# Reading a minibinder's interface with holo-[acyl-carrier-protein] synthase

The surface this binder covers on holo-[acyl-carrier-protein] synthase from Actinomycetes is mostly helical. It runs from a cluster of arginines, across a patch of nonpolar side chains, to a loop with acidic residues.

Target sequence: MIVGLGVDVVDLARFERAVARTPRLRERLFAEGERLLPARSLAARFAAKEALIKALGDAEDVHWVDMVIESEANGNPSFAIDGPLAALLARRGIDAVHVSMSHDAGVAVATVVAERLP

Starting 88-residue minibinder: SIIGGNLRELKRTFNRIREFLRENGFSEENIEGMMDLLLPFRRQAEVYIQHGKLPHDKIKDFVHDNLDVLEDELTPEQYEELKKLVMQ

The two are predicted to dock like this:
């Protein structure tokens, strides 16, 4: 059963200017393993983290750096389910979180679905 | 609407931060960089307002509690003044 849904869109040029102008923004938003990615990939991940917050409705004590995105062997993105995020999902009975991201036409877009399984 | 009023209060609070920085002699480029550091929690607050999770009387507290990202950009006196200003 779907219990949360979020979508977010980020302007690529604006996000790229912000991270170039403000290097500490990268540290605020992204875990160490994410920070070396190209700015356009980071924009998509920012959109994904915002979409996750929307799908959850309230992130409580889960911070931006706690919402770590990984690449699966097939290249598909997923959230690392550990730390504060794992604890929040457990408290809410959320069994799965799905994410999809893309960037084209000057924007990054992300969609997040949260599920409770039978 | 209540959501519209809360979003306007959030916007007003951020405008006061920008004005404070300008009054303290920061260049427009430095101000934009400091506002970049604040952008993630502003967007988070907007989501919470739209979902009814951040009531009007907690908007200033939310902003105040996230000002620590600017602490290294300000003198201790400026940082304490900014924290006080946001709660006004």
């Amino acid at each position: 059963m779907i219990v949360g849904l979020g979508v977010d869109v980020v302007d690529l040029a604006r996000f790229e200017r912000a991270v170039a102008r403000t290097p500490r923004l990268r540290e605020r938003l992204f875990a160490e393993g994410e920070r070396l990615l190209p700015a356009r990939s980071l924009a998509a991940r920012f959109a994904a983290k915002e979409a996750l917050i929307k799908a959850l409705g309230d992130a409580e004590d889960v911070h931006w750096v706690d919402m770590v995105i990984e690449s699966e062997a097939n290249g598909n993105p997923s959230f690392a389910i550990d730390g504060p995020l794992a604890a929040l999902l457990a408290r809410r009975g959320i069994d799965a979180v799905h994410v999809s991201m893309s960037h084209d036409a000057g924007v990054a877009v992300a969609t997040v679905v949260a599920e409770r399984l039978p | 609407s209540i959501i519209g009023g809360n979003l306007r209060e959030l916007k007003r609070t951020f405008n006061r931060i920008r004005e404070f920085l300008r009054e303290n002699g920061f260049s427009e480029e430095n101000i934009e960089g400091m506002m970049d550091l604040l952008l993630p929690f502003r967007r988070q607050a907007e989501v919470y307002i739209q979902h009814g999770k951040l009531p009007h009387d907690k908007i200033k507290d939310f902003v105040h509690d996230n000002l620590d990202v600017l602490e290294d950009e300000l003198t201790p006196e400026q940082y304490e003044e900014l924290k006080k200003l946001v709660m006004q």

Every structure and binding outcome here is computed, not measured. Each mutant is made from the running best, initially the starting design, and edits always refer to the binder.

## Helix 2 and its surroundings

The first mutant is G4E+T13V+V47T. Binder G4 and T13, in helix 1, make no steady target contact, while V47, in helix 2, rests against target I53 and K54. Before it goes on an order sheet, should we expect it to hurt binding?

Result: No, it is predicted to be essentially neutral, and the starting design stays. Binder E4 and V13 remain off the interface, and T47 keeps valine's contacts, probably because the two have similar shapes.

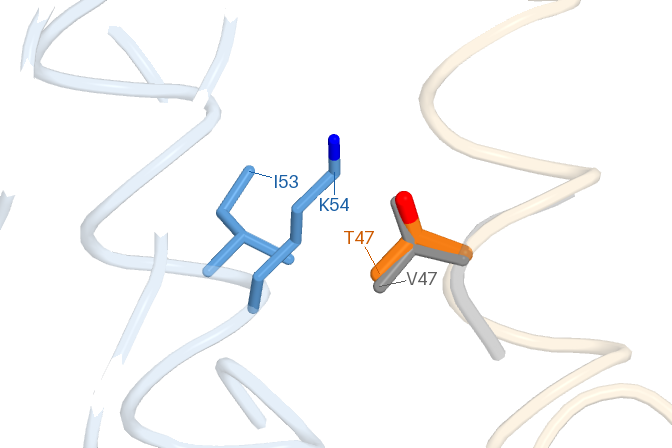
V47T beside target I53 and K54, with the old side chain gray, the new one orange and target residues blue. The close-ups each come from a single predicted structure, whose polar contacts are dashed; some don't hold up in repeat predictions, and the text doesn't count them.

In helix 2, binder D36 touches target A18, hydrogen-bonds to T22 and forms a salt bridge with R21. Binder Y48 hydrogen-bonds to the target's A59 backbone and, like the binder's loop residue K53, touches target D58. Does D36V+Y48F+K53H weaken binding?

Result: No, predicted binding looks unaffected, and the edits are dropped. Binder V36 meets target R14, F48 lies against target D58 and A59, and H53 hydrogen-bonds to target D58. New contacts may offset the lost ones.

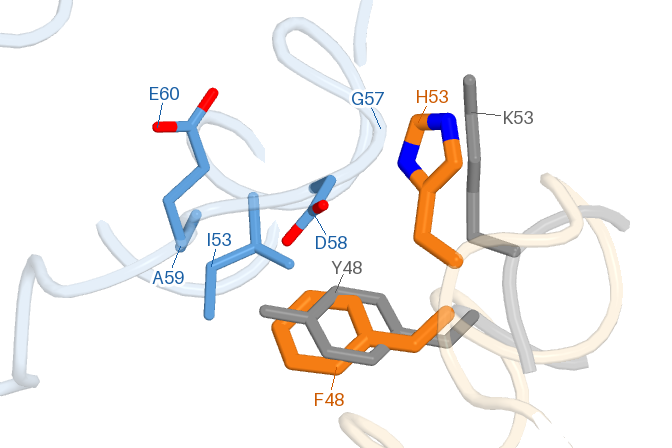
Y48F+K53H near target I53, G57, D58, A59 and E60.

Binder N66, in helix 3, has no steady partner on the target. True or false: N66S binds less tightly than the running best.

Result: False; it is predicted to bind more tightly, and N66S is carried forward. S66 has no steady partner either, but the pose shifts. Binder N30 gains a hydrogen bond to target R21 as binder E32 and D36 lose their contacts with it. D36 moves from target A18 to R14, and binder L37 now touches A18. The effect seems indirect, and the contacts do not explain how serine causes it.

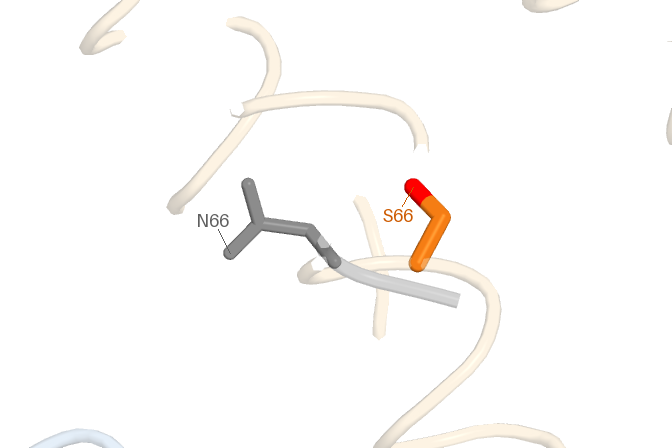
N66S, with the old binder laid onto the new pose and no target residue close enough to draw.

Binder H51, in helix 2, lies against target G57. Would ordering H51N mean giving up some binding?

Result: No, the prediction is essentially neutral, so H51 stays. N51 still touches target G57 and adds a hydrogen bond to its backbone, while binder R43 comes near the like-charged target K54. An extra hydrogen bond may gain little when it replaces one to water.

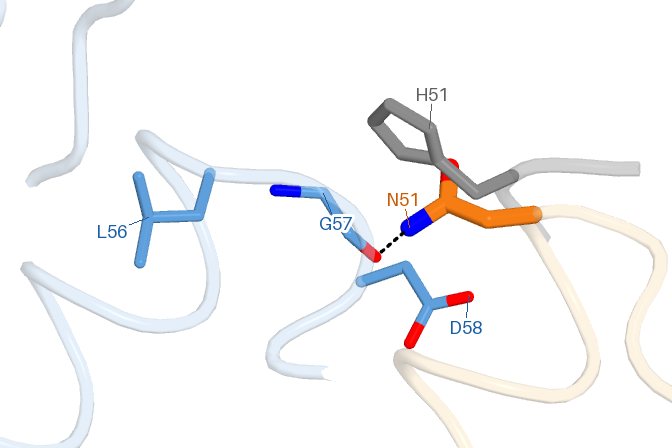
H51N beside target L56, G57 and D58.

## Helix 3 and the middle of helix 2

Binder D72, in helix 3, sits against target R24 and forms a salt bridge with it. Does D72L weaken binding?

Result: Yes, predicted binding falls sharply, and the edit is rejected. No reliable pose emerges, so new contacts cannot be read. Leucine probably suits this charged, polar spot poorly.

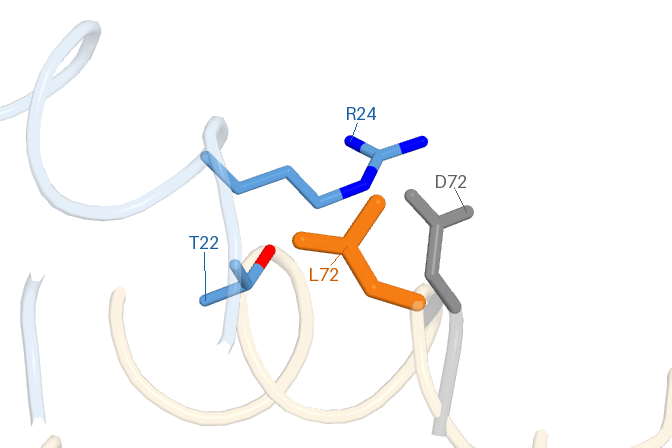
D72L laid onto the earlier design's pose, near target T22 and R24.

Binder P40, in helix 2, nestles against target L29 and F46. In helix 3, binder E71 and E73 form salt bridges with target R24 and R21, respectively. True or false: P40N+E71S+E73A binds less tightly than the running best.

Result: True, it is predicted to bind far less tightly, with no dependable pose, and is discarded. Placing an amide on a nonpolar patch or removing acids beside arginines could each be costly, but this mutant cannot separate the effects.

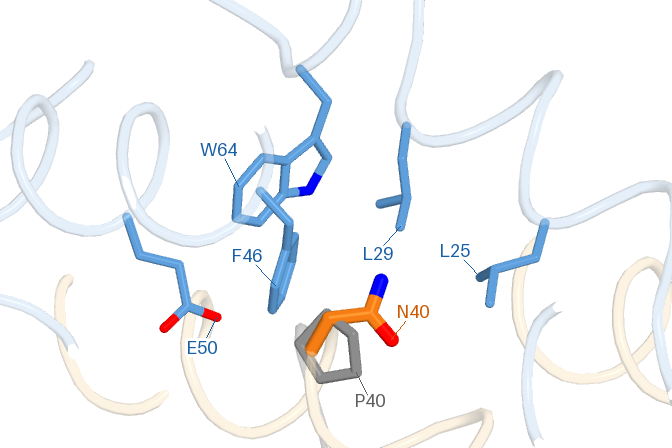
P40N among target L25, L29, F46, E50 and W64.

Binder R43, in helix 2, forms a salt bridge with target E50 but lies near the positive target R14. Before ordering R43K, should we expect binding to suffer?

Result: No, the computed effect is essentially neutral, and R43 stays. K43 touches target E50 and forms salt bridges with it and D8, so lysine seems an adequate substitute.

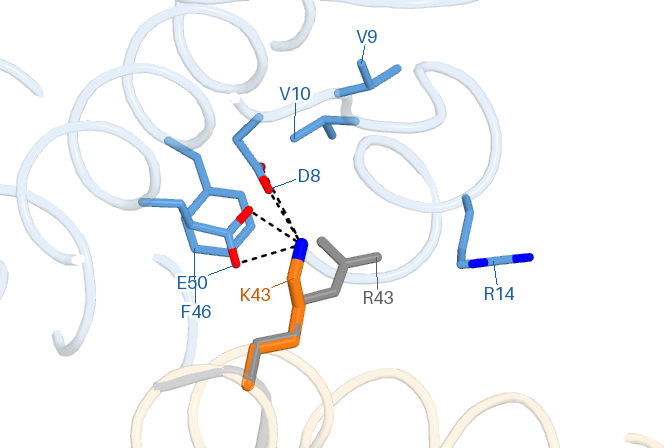
R43K near target D8, R14, F46 and E50.

R43Q removes that same binder residue's charge, which attracts target E50 and repels R14. Does it weaken binding?

Result: No, modelled binding looks unaffected, and the running best stands. Q43 only grazes target F46 and E50. With lysine and glutamine both tolerated, the salt bridge probably brings little net benefit.

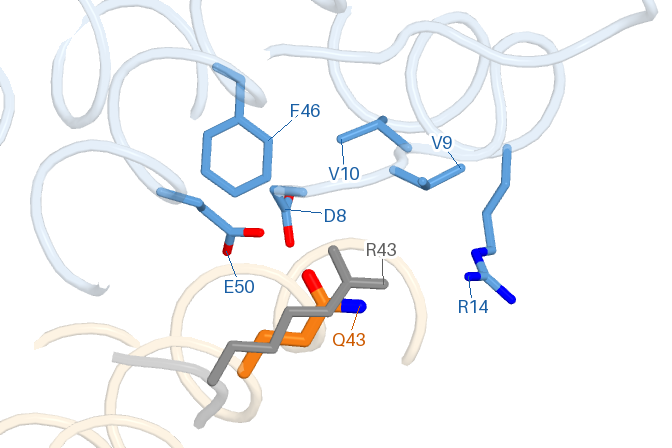
R43Q near target D8, R14, F46 and E50.

Binder F41, in helix 2, presses against target L25, R28 and L29. In helix 3, binder D65 pairs with target R28, and binder E73 with target R21. True or false: F41Y+D65L+E73V binds less tightly than the running best.

Result: True, predicted binding is much weaker, and the mutant is set aside without a trustworthy pose. Burying a hydroxyl among leucines may hurt, as may replacing acids with nonpolar groups; no single edit can be blamed.

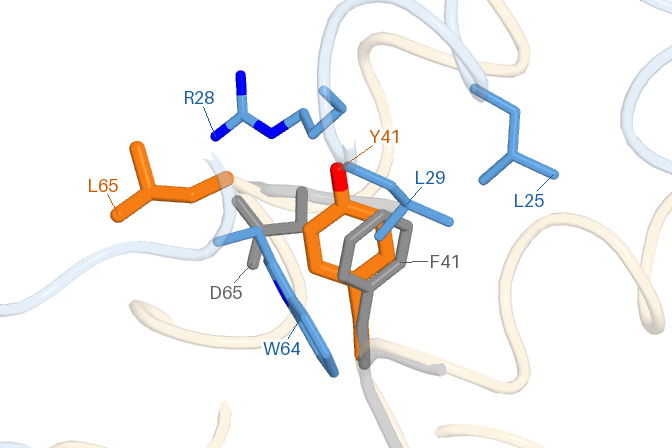
F41Y+D65L laid onto the earlier design's pose, near target L25, R28, L29 and W64.

D72K reverses the charge of the binder aspartate paired with target R24. If we ordered it, should we expect weaker binding?

Result: Yes, predicted binding suffers badly, so D72 stays. There is no convincing pose, but lysine would plausibly repel the arginine. Together with D72L, this suggests a preference for a small acidic side chain.

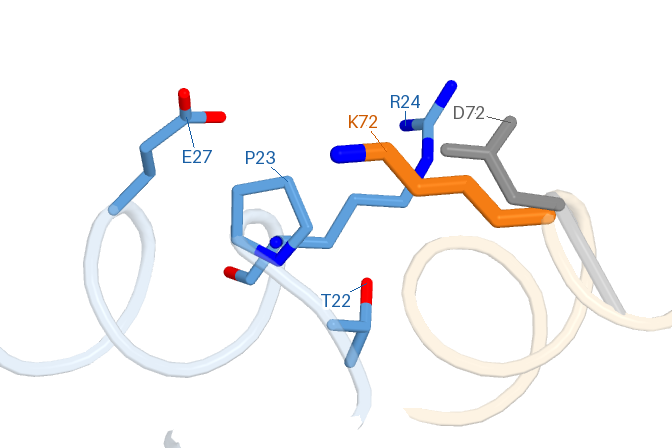
D72K laid onto the earlier design's pose, near target T22, P23, R24 and E27.

F41W+Y48S+D72W changes the binder's contacts with target L25, R28 and L29 (through F41), with I53, D58 and A59 (through Y48), and with R24 (through D72). Does it weaken binding?

Result: Yes, greatly in the prediction, which yields no reliable pose, and the edits are dropped. Losing D72 could be enough, given the single edits there, so we learn little about F41W or Y48S.

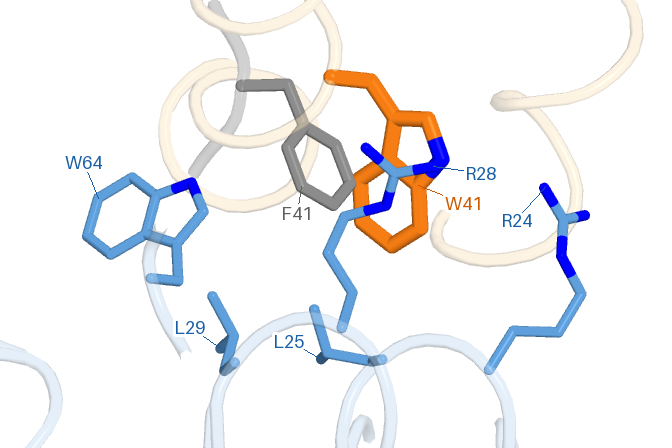
F41W among target R24, L25, R28, L29 and W64.

## Around target R21 and along helix 2

Binder F14, in helix 1, makes no steady target contact. Binder N30, in helix 2, hydrogen-bonds to target R21, and binder D65 forms a salt bridge with target R28. True or false: F14M+N30D+D65N binds less tightly than the running best.

Result: False; predicted binding is roughly equal, and nothing is carried forward. M14 stays off the interface, D30 forms a salt bridge with target R21, and N65 hydrogen-bonds to target R28. The gained and lost charge pairs may cancel, or neither may matter much.

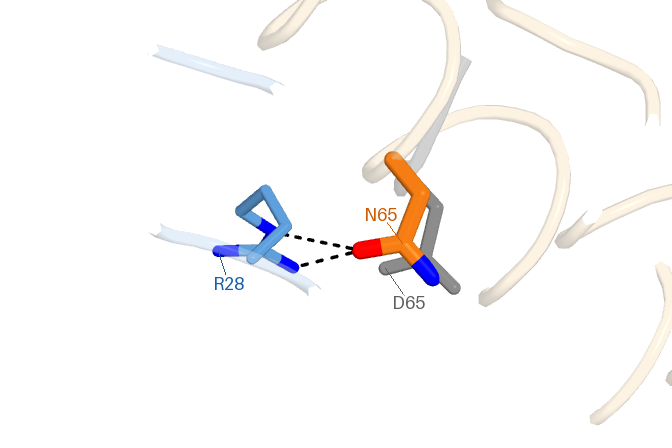
D65N beside target R28.

N30H puts a ring in place of the binder amide that hydrogen-bonds to target R21. Before it joins an order, does it look likely to hurt binding?

Result: Yes, predicted binding suffers, and N30 stays. H30 still hydrogen-bonds to target R21. Binder D36 gains a salt bridge to target R14 and binder Y48 a hydrogen bond to the target's A59 backbone, but binder F41 loses target L29. The bulkier ring may disturb packing elsewhere, though the contacts do not settle this.

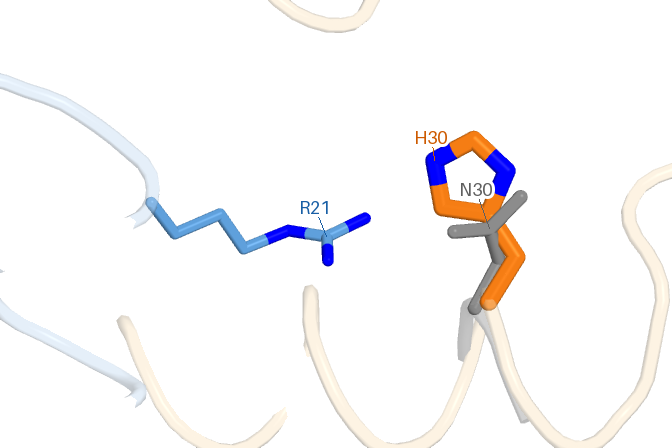
N30H beside target R21.

Along helix 2, binder N30 bonds to target R21, binder Q44 touches target I53 and W64, and binder V47 meets target I53, K54 and G57. Does N30E+Q44F+V47R weaken binding?

Result: Yes, by a wide predicted margin, and it is rejected with no dependable pose. Arginine may be repelled by target K54, or the larger side chains may crowd the interface; their separate effects are unknown.

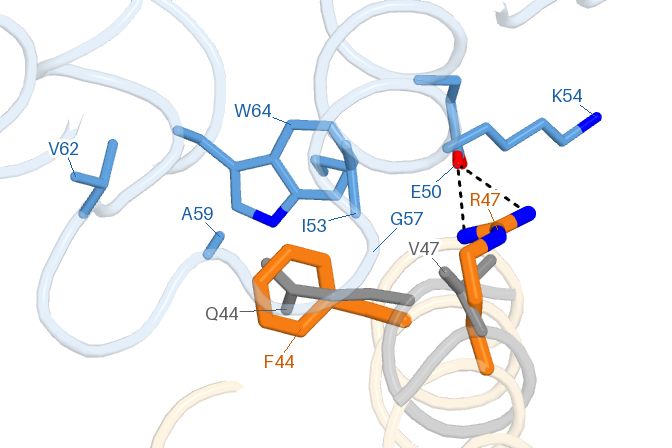
Q44F+V47R near target E50, I53, K54, G57 and W64.

Binder E73, in helix 3, forms a salt bridge with target R21. True or false: E73L binds less tightly than the running best.

Result: True, it is predicted to bind far less tightly and is not kept. No credible pose is available, but leucine offers the arginine neither charge nor hydrogen bonds. The same loss may have contributed in the mutants containing E73A and E73V.

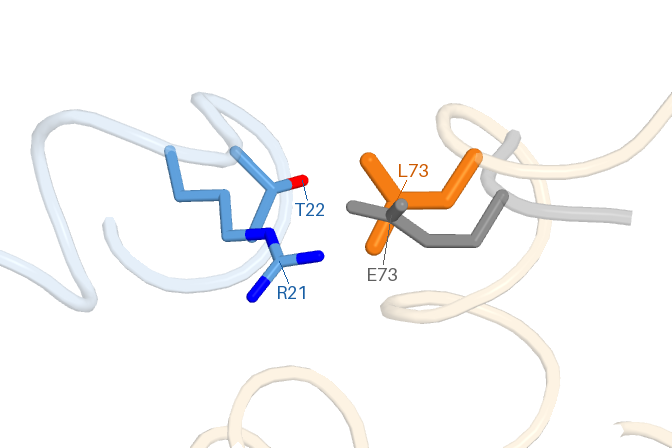
E73L beside target R21 and T22.

Binder H51 touches target G57, the binder's loop residue P55 has no steady contact, and binder E73 pairs with target R21. Before H51N+P55A+E73Q goes on the order sheet, should we expect it to hurt binding?

Result: No, it actually helps predicted binding a great deal and becomes the running best. N51 still touches target G57, A55 makes no steady contact, and Q73 lies against target R21 and hydrogen-bonds to it. New hydrogen bonds join the binder's N30 to target R21 through backbone, Q44 to target W64, and Y48 to the target's A59 backbone. Salt bridges disappear from binder D65 to target R28, and from binder D68 and D72 to target R24.

Glutamine may preserve a polar partnership that leucine cannot. Still, H51N alone is neutral and the other edits are not tested singly, so the credit belongs to the combination.

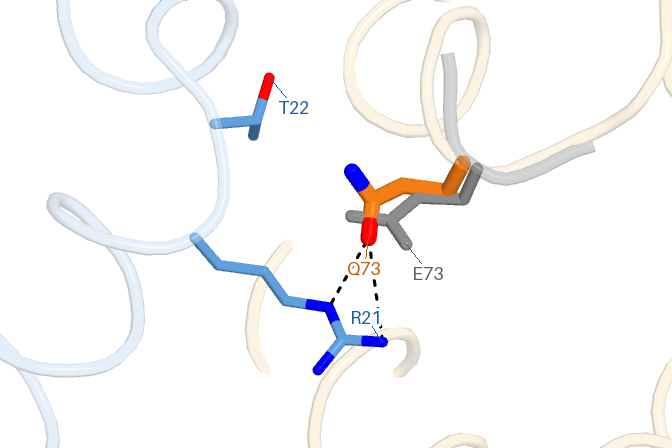
E73Q beside target R21 and T22.

## The whole interface

The best design overall carries H51N+P55A+N66S+E73Q. It has a confidently modelled interface and is predicted to bind far better than the start.

Final sequence: SIIGGNLRELKRTFNRIREFLRENGFSEENIEGMMDLLLPFRRQAEVYIQNGKLAHDKIKDFVHDSLDVLEDQLTPEQYEELKKLVMQ

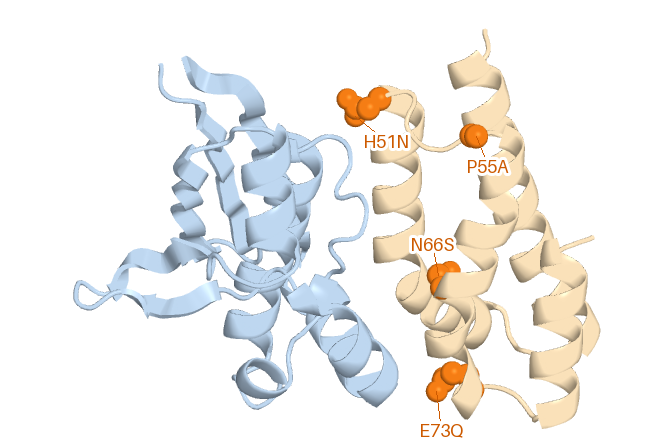
The final complex, with the target pale blue, the binder pale orange and side chains that differ from the start as orange spheres.

The predictions favor a helix 2 that covers the target's nonpolar patch. Binder L37, P40 and F41 together meet target L25, L29 and F46, while binder Q44, V47 and Y48 gather around target I53. None is edited alone, so the case for these side chains rests mainly on their contacts. Conservative changes, threonine at binder position 47 and phenylalanine at 48, are tolerated in combinations, and position 43 accepts arginine, lysine or glutamine.

Facing target R21, R24 and R28, the predictions favor acidic or polar binder residues: asparagine or aspartate at 30, aspartate at 72, and glutamate or, as in the best combination, glutamine at 73. These need not all form salt bridges, since binder D72 ends up hydrogen-bonded to target T22. Away from direct contact, serine is favored at 66. The changes to avoid are histidine at 30, nonpolar side chains at 72 or 73, and a positive charge at 72.